Reading side-chain swaps in a minibinder for a Mab-21-like protein

The target is a Mab-21-like HhH/H2TH-like domain-containing protein from Neognathae, possibly just one domain of it: MIKRIDLGYFPRGCSPWDRFMVLVAVPPEGPVENLWLESFYRAEVSRLKELDAADSGARQLCLRILNGACKRQPRLHKLGGSPVTHLILHLSDTTSDWAQESLADRFQQVLEELVASLEKGVLPCYFNPKINLFSGLLEEEIDEMGFVLYRAITEPEVLLK

The starting design is a 91-residue minibinder: GLSKYKKVFDTLLDDEVKDQLKGLKKVFKGKKPKEKVEMLDRYMGVNKFSKASQKRYKKLAEKLKKTDPDDEKAQDKILKEIVKIFNEEEQ

This is the structural model for those sequences.
Amino acid sequence: MIKRIDLGYFPRGCSPWDRFMVLVAVPPEGPVENLWLESFYRAEVSRLKELDAADSGARQLCLRILNGACKRQPRLHKLGGSPVTHLILHLSDTTSDWAQESLADRFQQVLEELVASLEKGVLPCYFNPKINLFSGLLEEEIDEMGFVLYRAITEPEVLLK
Amino acid sequence: GLSKYKKVFDTLLDDEVKDQLKGLKKVFKGKKPKEKVEMLDRYMGVNKFSKASQKRYKKLAEKLKKTDPDDEKAQDKILKEIVKIFNEEEQ
């Protein structure tokens, strides 16, 4: 089943483990439904694949690094996955040069844009701008995330704590 | 890596490799080395990896097939190298 698979490419900076789980969850019948139930997930994968076909390296690394930071830093855990992905998709529409050599510049831009979005309390879903991905966050959570990310711009080691 | 970020990037990406290995061990629990290779071969078959990566993978896959089914540490060392190939191709 080609559609359920995303077997070939998993452009969100997801680990080989995530792609391997998709592969393993593809028996002859049925498990593809888990991927189909996440409609934004499929759109995220499709759009990232389009972007990475022409200009790749740093985008996937930013996704991987930020998702890792969100796992490690409890104050950032709610940013992991879709929020980080959609922020990077927005930035991709207005910023070129995602080659691996540009990783530090792009990563700093992602941090700055995350801070700006948190300050506004708004991160529009990339596929439906009526949906605010930050709508479920408490003001205190937004403030804590913003503080950590703002410090990370000049002192990135805070992401490791 | 020319920036204040290099140490943090290296640390978080290494954390990712460690997490990937933990996840693979769960997926591969109860699998024999040959079964693990069959699953990895399927993953390789649906991706367009470079010829160099395919050659590196084939060497590691043959080594894994020949590894003692009861020696999980030896198998995990080989799996770690395979994970590195997959991560390199993501870039």

The site is mostly helical. The binder's first helix crosses a hydrophobic patch around target Ile65, Phe107 and Leu160, bordered by Arg64 and Arg72. Its far end joins the second and fourth helices over the target stretch from Pro16 to Val24. All structures here, and all verdicts on whether a swap helps or harms binding, are computed rather than measured. Each design modifies the current lead, initially the starting sequence.

Design 1. Problem: What does Y5N + F9M, early in the first helix, do? Solution: Computed binding goes down sharply. In the lead, binder Tyr5 and Phe9 both rest on target Ala104 and Phe107, and Tyr5 hydrogen-bonds to the backbone of target Ile153. The variant cannot be placed reliably, so its contacts are unknown. Losing both rings plausibly removes an anchor.

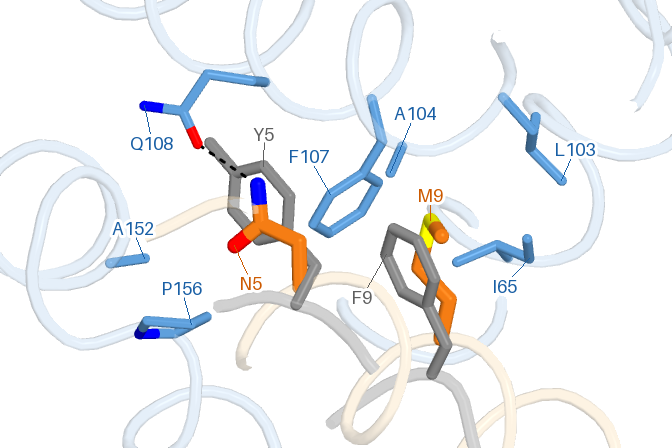
Y5N + F9M near target Ile65, Ala104 and Phe107, with old side chains gray, new ones orange and target residues blue. Here and below, any dashes link polar atoms that lie close in one sampled model; the description keeps to bonds found in a majority of the models.

Design 2. Problem: How does G23M + Y43N, in the first and second helices, fare? Solution: It is a better predicted binder and becomes the current lead. Binder Met23 reaches target Met21, where glycine made no lasting contact. Binder Asn43 trades the tyrosine's contact with target Arg19 for Phe20, and binder Met44 settles against target Pro16, Trp17 and Phe20. Added hydrophobic packing may explain the gain, though neither swap is tested alone.

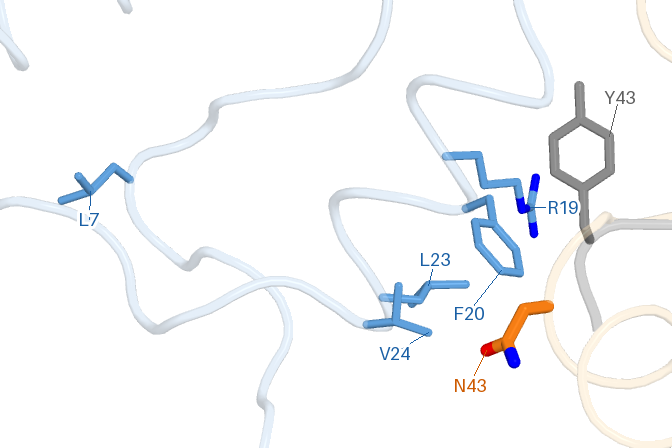
Y43N beside target Arg19, Phe20 and Leu23.

Design 3. Problem: What follows from L13E + F86W, in the first and fourth helices? Solution: The predicted effect is negative, and the lead stays. Binder Leu13 nestles against target Leu61, Arg64 and Ile65, whereas glutamate only grazes Leu61. Binder Trp86 keeps target Pro16 but loses Trp17. A charge probably suits the leucine's greasy seat poorly, and the larger ring may also cost something.

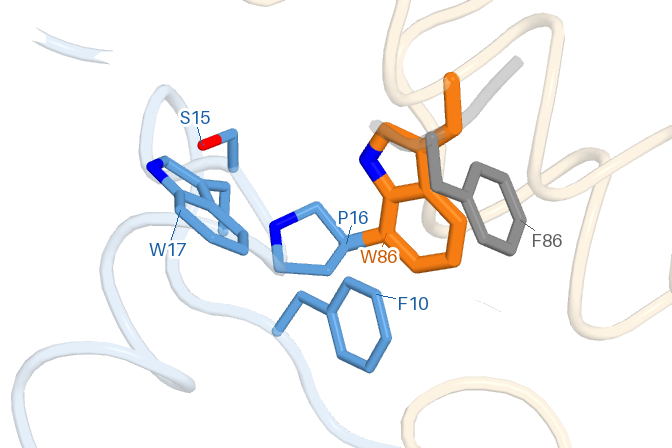
F86W near target Pro16 and Trp17.

Design 4. Problem: Where does E16K + E90M, in the first helix and the tail, take the binder? Solution: It is predicted to bind more weakly and is dropped. Both binder glutamates form salt bridges with target Arg64. Binder Lys16 hardly reaches that arginine, and Met90 retains only contact with target Ser15. Replacing both acids, one with a positive charge, likely makes a poorer match for Arg64.

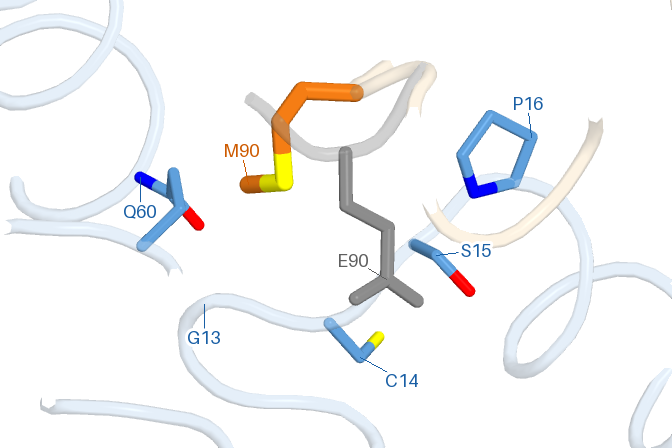
E90M near target Cys14, Ser15 and Pro16, with the old binder overlaid on the new pose.

Design 5. Problem: What happens with F9H + L13V, a helical turn apart? Solution: This is a much poorer predicted binder, so the lead stands. Binder Phe9 spans target Ile65, Leu103, Ala104 and Phe107, but histidine touches only Ile65. Binder Val13 keeps target Arg64 while losing Leu61 and Ile65. A more polar ring and a shorter side chain apparently leave the hydrophobic patch underfilled.

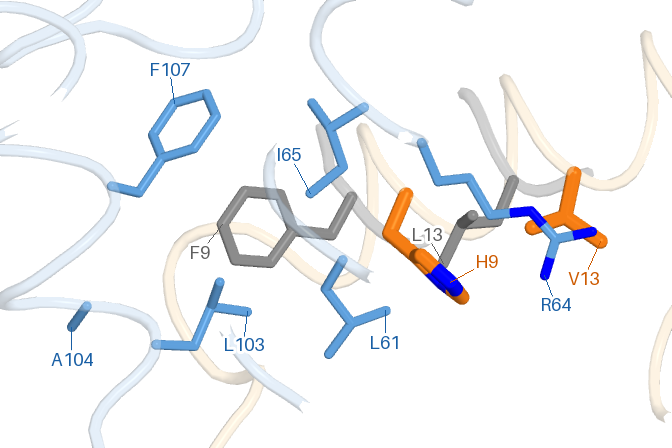
F9H + L13V among target Leu61, Arg64, Ile65 and Phe107.

Design 6. Problem: How does K7Q + N87W, in the first and fourth helices, compare? Solution: Computed binding goes down, and neither swap is kept. Binder Lys7 only brushes target Glu157, and glutamine makes no stable contact. Binder Trp87 exchanges asparagine's hydrogen bond to target Trp17 for packing on Leu61 and Arg64. Meanwhile binder Leu13 and Glu16 stop packing on that arginine, suggesting that the big ring crowds them.

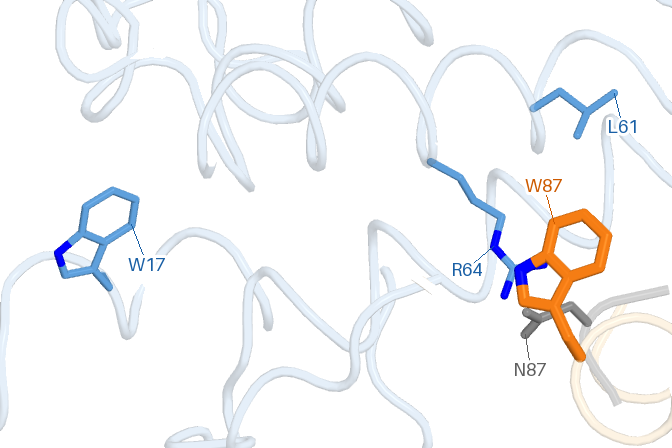
N87W amid target Trp17, Leu61 and Arg64.

Design 7. Problem: What comes of L12Y + L24F, both in the first helix? Solution: The design is predicted to bind more weakly and is set aside. Binder Tyr12 keeps leucine's target partners, Ile65, Ala69 and Leu160, adds Gly68 and Arg72, and hydrogen-bonds to the backbone of Leu159. Binder Phe24 touches target Trp17 and Phe20, as leucine does. The contacts do not explain the decline: touching more need not mean fitting better.

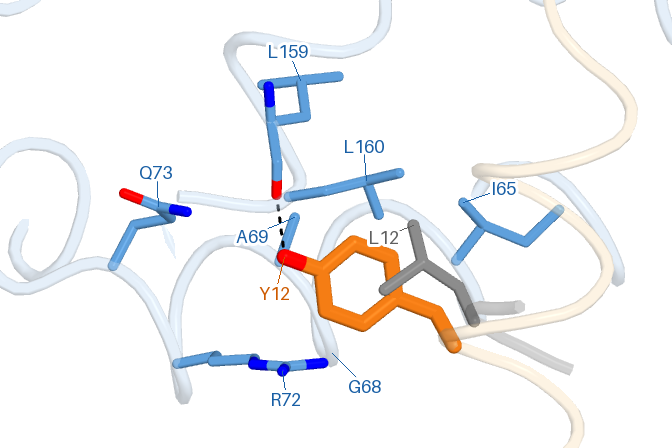
L12Y among target Ile65, Ala69, Arg72 and Leu159.

Design 8. Problem: What is the effect of E16Q + V83I, in the first and fourth helices? Solution: Computed binding goes up, making this the current lead. Binder Gln16 replaces the salt bridge to target Arg64 with a hydrogen bond and touches target Tyr9. Binder Asp19 also turns to Tyr9, leaving target Lys71. Binder Ile83 stays on target Trp17, perhaps covering it better than valine. Either swap could be responsible.

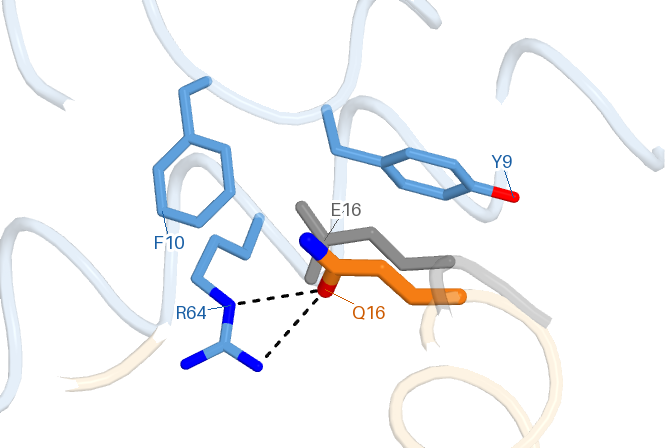
E16Q near target Tyr9 and Arg64.

Design 9. Problem: What about L2P + Q16D, in the opening loop and first helix? Solution: The predicted effect is positive, and this design takes over as lead. Binder Pro2 sits against target Ala104, which leucine only skims. Binder Asp16 restores a salt bridge to target Arg64. Binder Asp19 returns to target Lys71, and binder Leu12 gains target Ile65 and Gly68. The shorter acid may let the helix seat more snugly, though proline may contribute too.

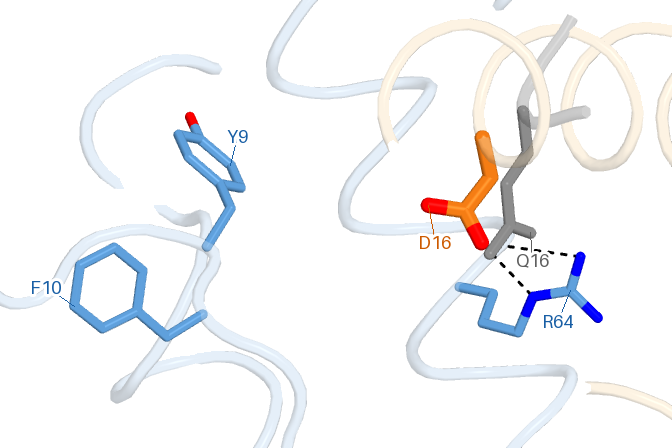
Q16D near target Tyr9, Phe10 and Arg64.

Design 10. Problem: How does F9I + Q91H, in the first helix and at the chain's end, turn out? Solution: It is a poorer predicted binder, and the lead holds. Binder Ile9 touches the same target residues as phenylalanine, but binder Tyr5 loses its hydrogen bond to target Gln108. Binder His91 forms a backbone hydrogen bond with target Arg19, whereas glutamine is barely engaged. As with methionine and histidine, position 9 may miss phenylalanine's broad hydrophobic ring.

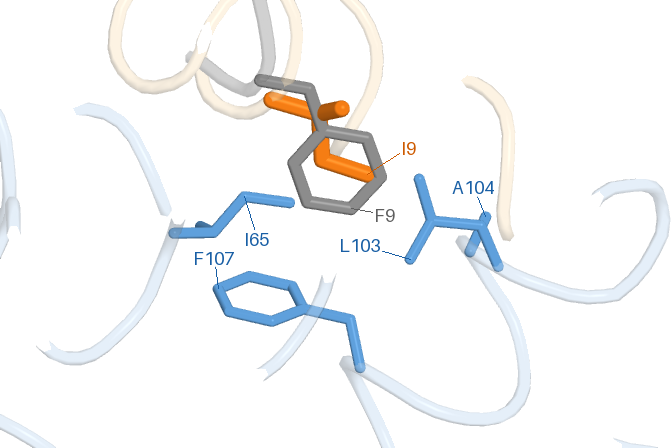
F9I against target Ile65, Leu103, Ala104 and Phe107.

Design 11. Problem: What results from L12I + D16Y, in the middle of the first helix? Solution: Computed binding goes down, leaving the lead unchanged. Binder Ile12 keeps all of leucine's partners. Binder Tyr16 still leans on target Arg64 but forms no salt bridge, and binder Leu13 and Asn87 lose that arginine. Since neutral glutamine appears in an improved design, bulk or the missing polar bond seems a likelier cause than charge alone.

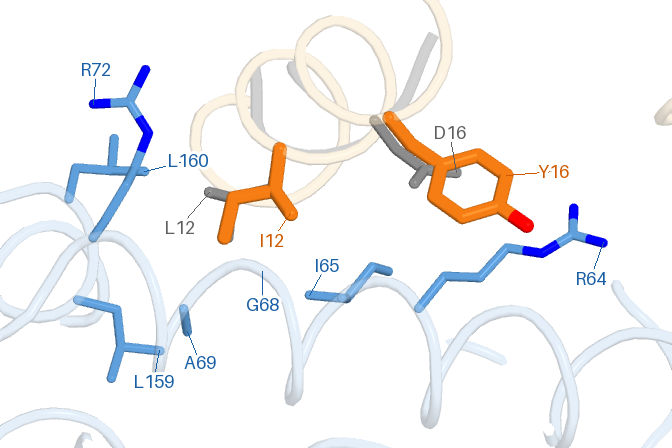
L12I + D16Y near target Arg64, Ile65 and Leu160.

Design 12. Problem: What does Q20F + F86L, in the first and fourth helices, bring? Solution: The predicted effect is negative, so both swaps are discarded. Binder Phe20 adds target Phe20 to glutamine's contact with target Trp17. Binder Leu86 keeps Trp17 and adds target Pro16 and Arg19. However, binder Met44 loses Trp17 and binder Asn87 loses target Arg64. The new packing may displace useful neighbors, but the contacts give no clear cause.

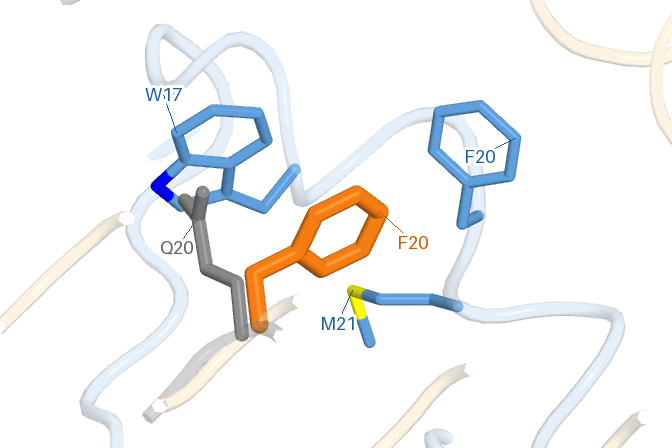
Q20F beside target Trp17, Phe20 and Met21.

Design 13. Problem: What happens when D16E + D19E lengthens two acids in the first helix? Solution: The design is predicted to bind far more weakly and is not kept. Binder Glu16 preserves the salt bridge to target Arg64, but binder Glu19 loses the one to target Lys71. Design 8 improves without that bridge, so its loss hardly explains so large a fall. Side-chain length may matter here even when charge is unchanged.

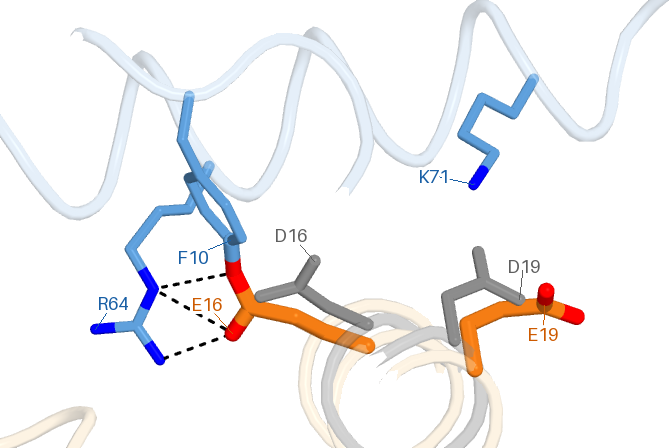
D16E + D19E near target Arg64 and Lys71.

Design 14. Problem: How does P2F + N87R, in the opening loop and fourth helix, perform? Solution: This is a poorer predicted binder, and the lead remains. Binder Phe2 gives up proline's contact with target Ala104. Binder Arg87 touches target Arg64, as asparagine does, and adds a backbone hydrogen bond, but it brings like charges together. Binder Asp16 also loses its salt bridge to Arg64, so repulsion is a plausible contributor.

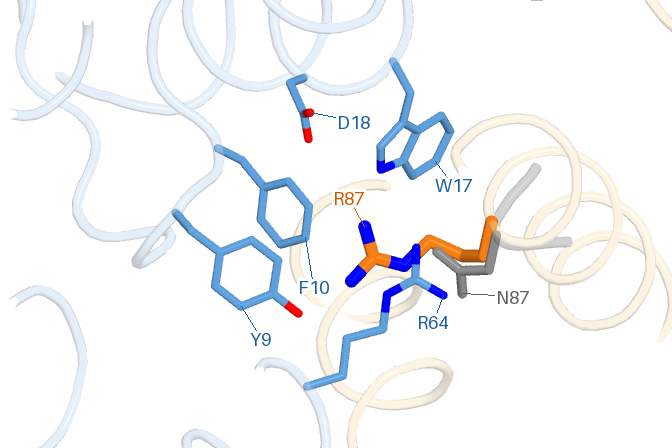
N87R near target Trp17, Asp18 and Arg64.

Design 15. Problem: What is the outcome of I83R + F86L, both in the fourth helix? Solution: Computed binding drops steeply, and the lead is retained. Binder Arg83 still touches target Trp17, but binder Leu86 leaves it and only skims target Pro16 and Phe20. F86L also appears in the milder decline of design 12, hinting that a charge at position 83 is costly, although the accompanying swaps differ.

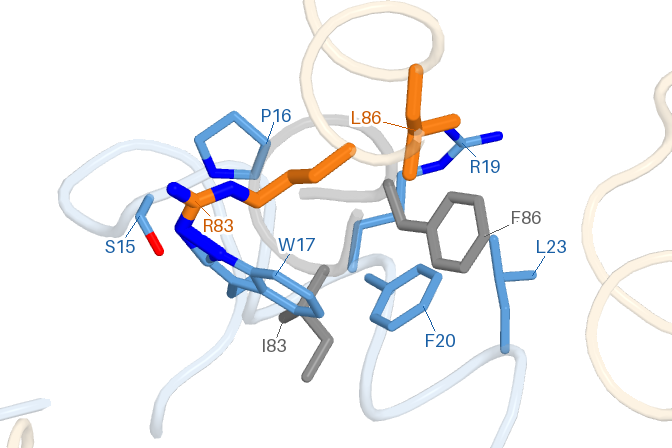
I83R + F86L near target Pro16, Trp17 and Phe20, with the old binder overlaid on the new pose.

Design 16. Problem: What does L12A + L24Y, in the first helix, yield? Solution: The predicted effect is strongly negative, and the swaps are dropped. Binder Ala12 keeps target Ile65 but loses Gly68, Ala69 and Leu160. Binder Tyr24 keeps target Phe20 but loses Trp17. The pose shifts, pulling binder Met44 and Ile83 off Trp17 too. A gap at position 12 and a bulkier, more polar residue at 24 may together unseat the binder.

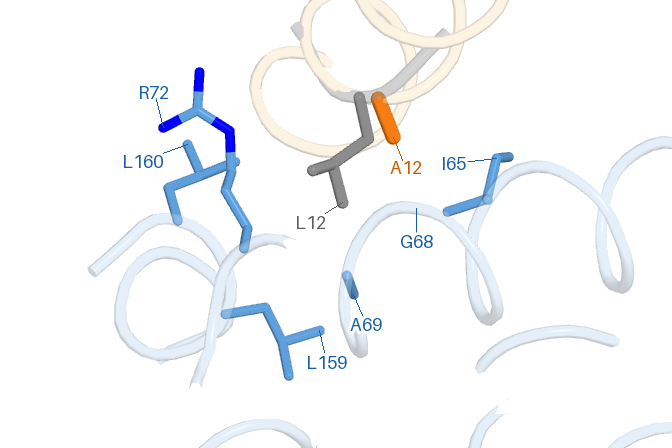
L12A near target Ile65, Ala69 and Leu160.

The best overall is design 9, carrying L2P + E16D + G23M + Y43N + V83I relative to the start. It is predicted to bind far more tightly than the starting design, with a confidently modelled interface: GPSKYKKVFDTLLDDDVKDQLKMLKKVFKGKKPKEKVEMLDRNMGVNKFSKASQKRYKKLAEKLKKTDPDDEKAQDKILKEIIKIFNEEEQ

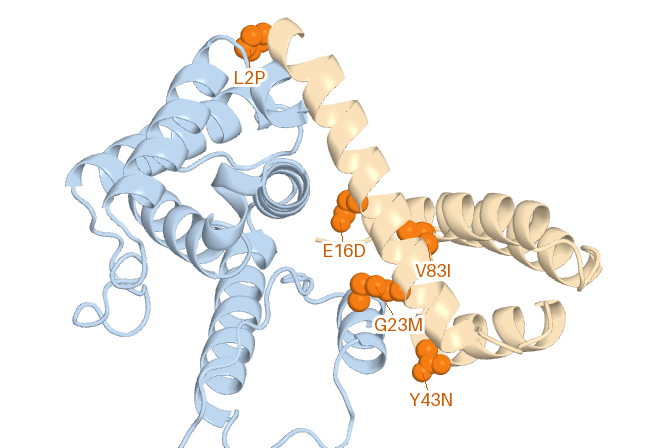
The whole final complex, with the target pale blue, the binder pale orange and side chains that differ from the start as orange spheres.

What does this target want from a binder? Because the swaps come in pairs, preferences at single positions are inferences. The predictions favor a first helix with Tyr5, Phe9, Leu12 and Leu13 filling the patch around target Ile65, Phe107 and Leu160, and Pro2 resting on target Ala104. Along the positive rim they favor short acids: binder Asp16 and Asp19 face target Arg64 and Lys71, while the untested Asp15 faces Arg72. Around target Trp17, Phe20 and Met21, they favor hydrophobic cover from binder Met23, Leu24, Met44, Ile83 and Phe86, with a compact Asn43 alongside.

The predictions argue against shrinking or adding polarity to the first helix's hydrophobic anchors, placing charge at binder positions 13 or 83, and lengthening both acids at 16 and 19. They also disfavor positive or bulky residues at 16 and 87, next to target Arg64, and aromatic rings at 12, 20 and 24, even where those rings add contacts.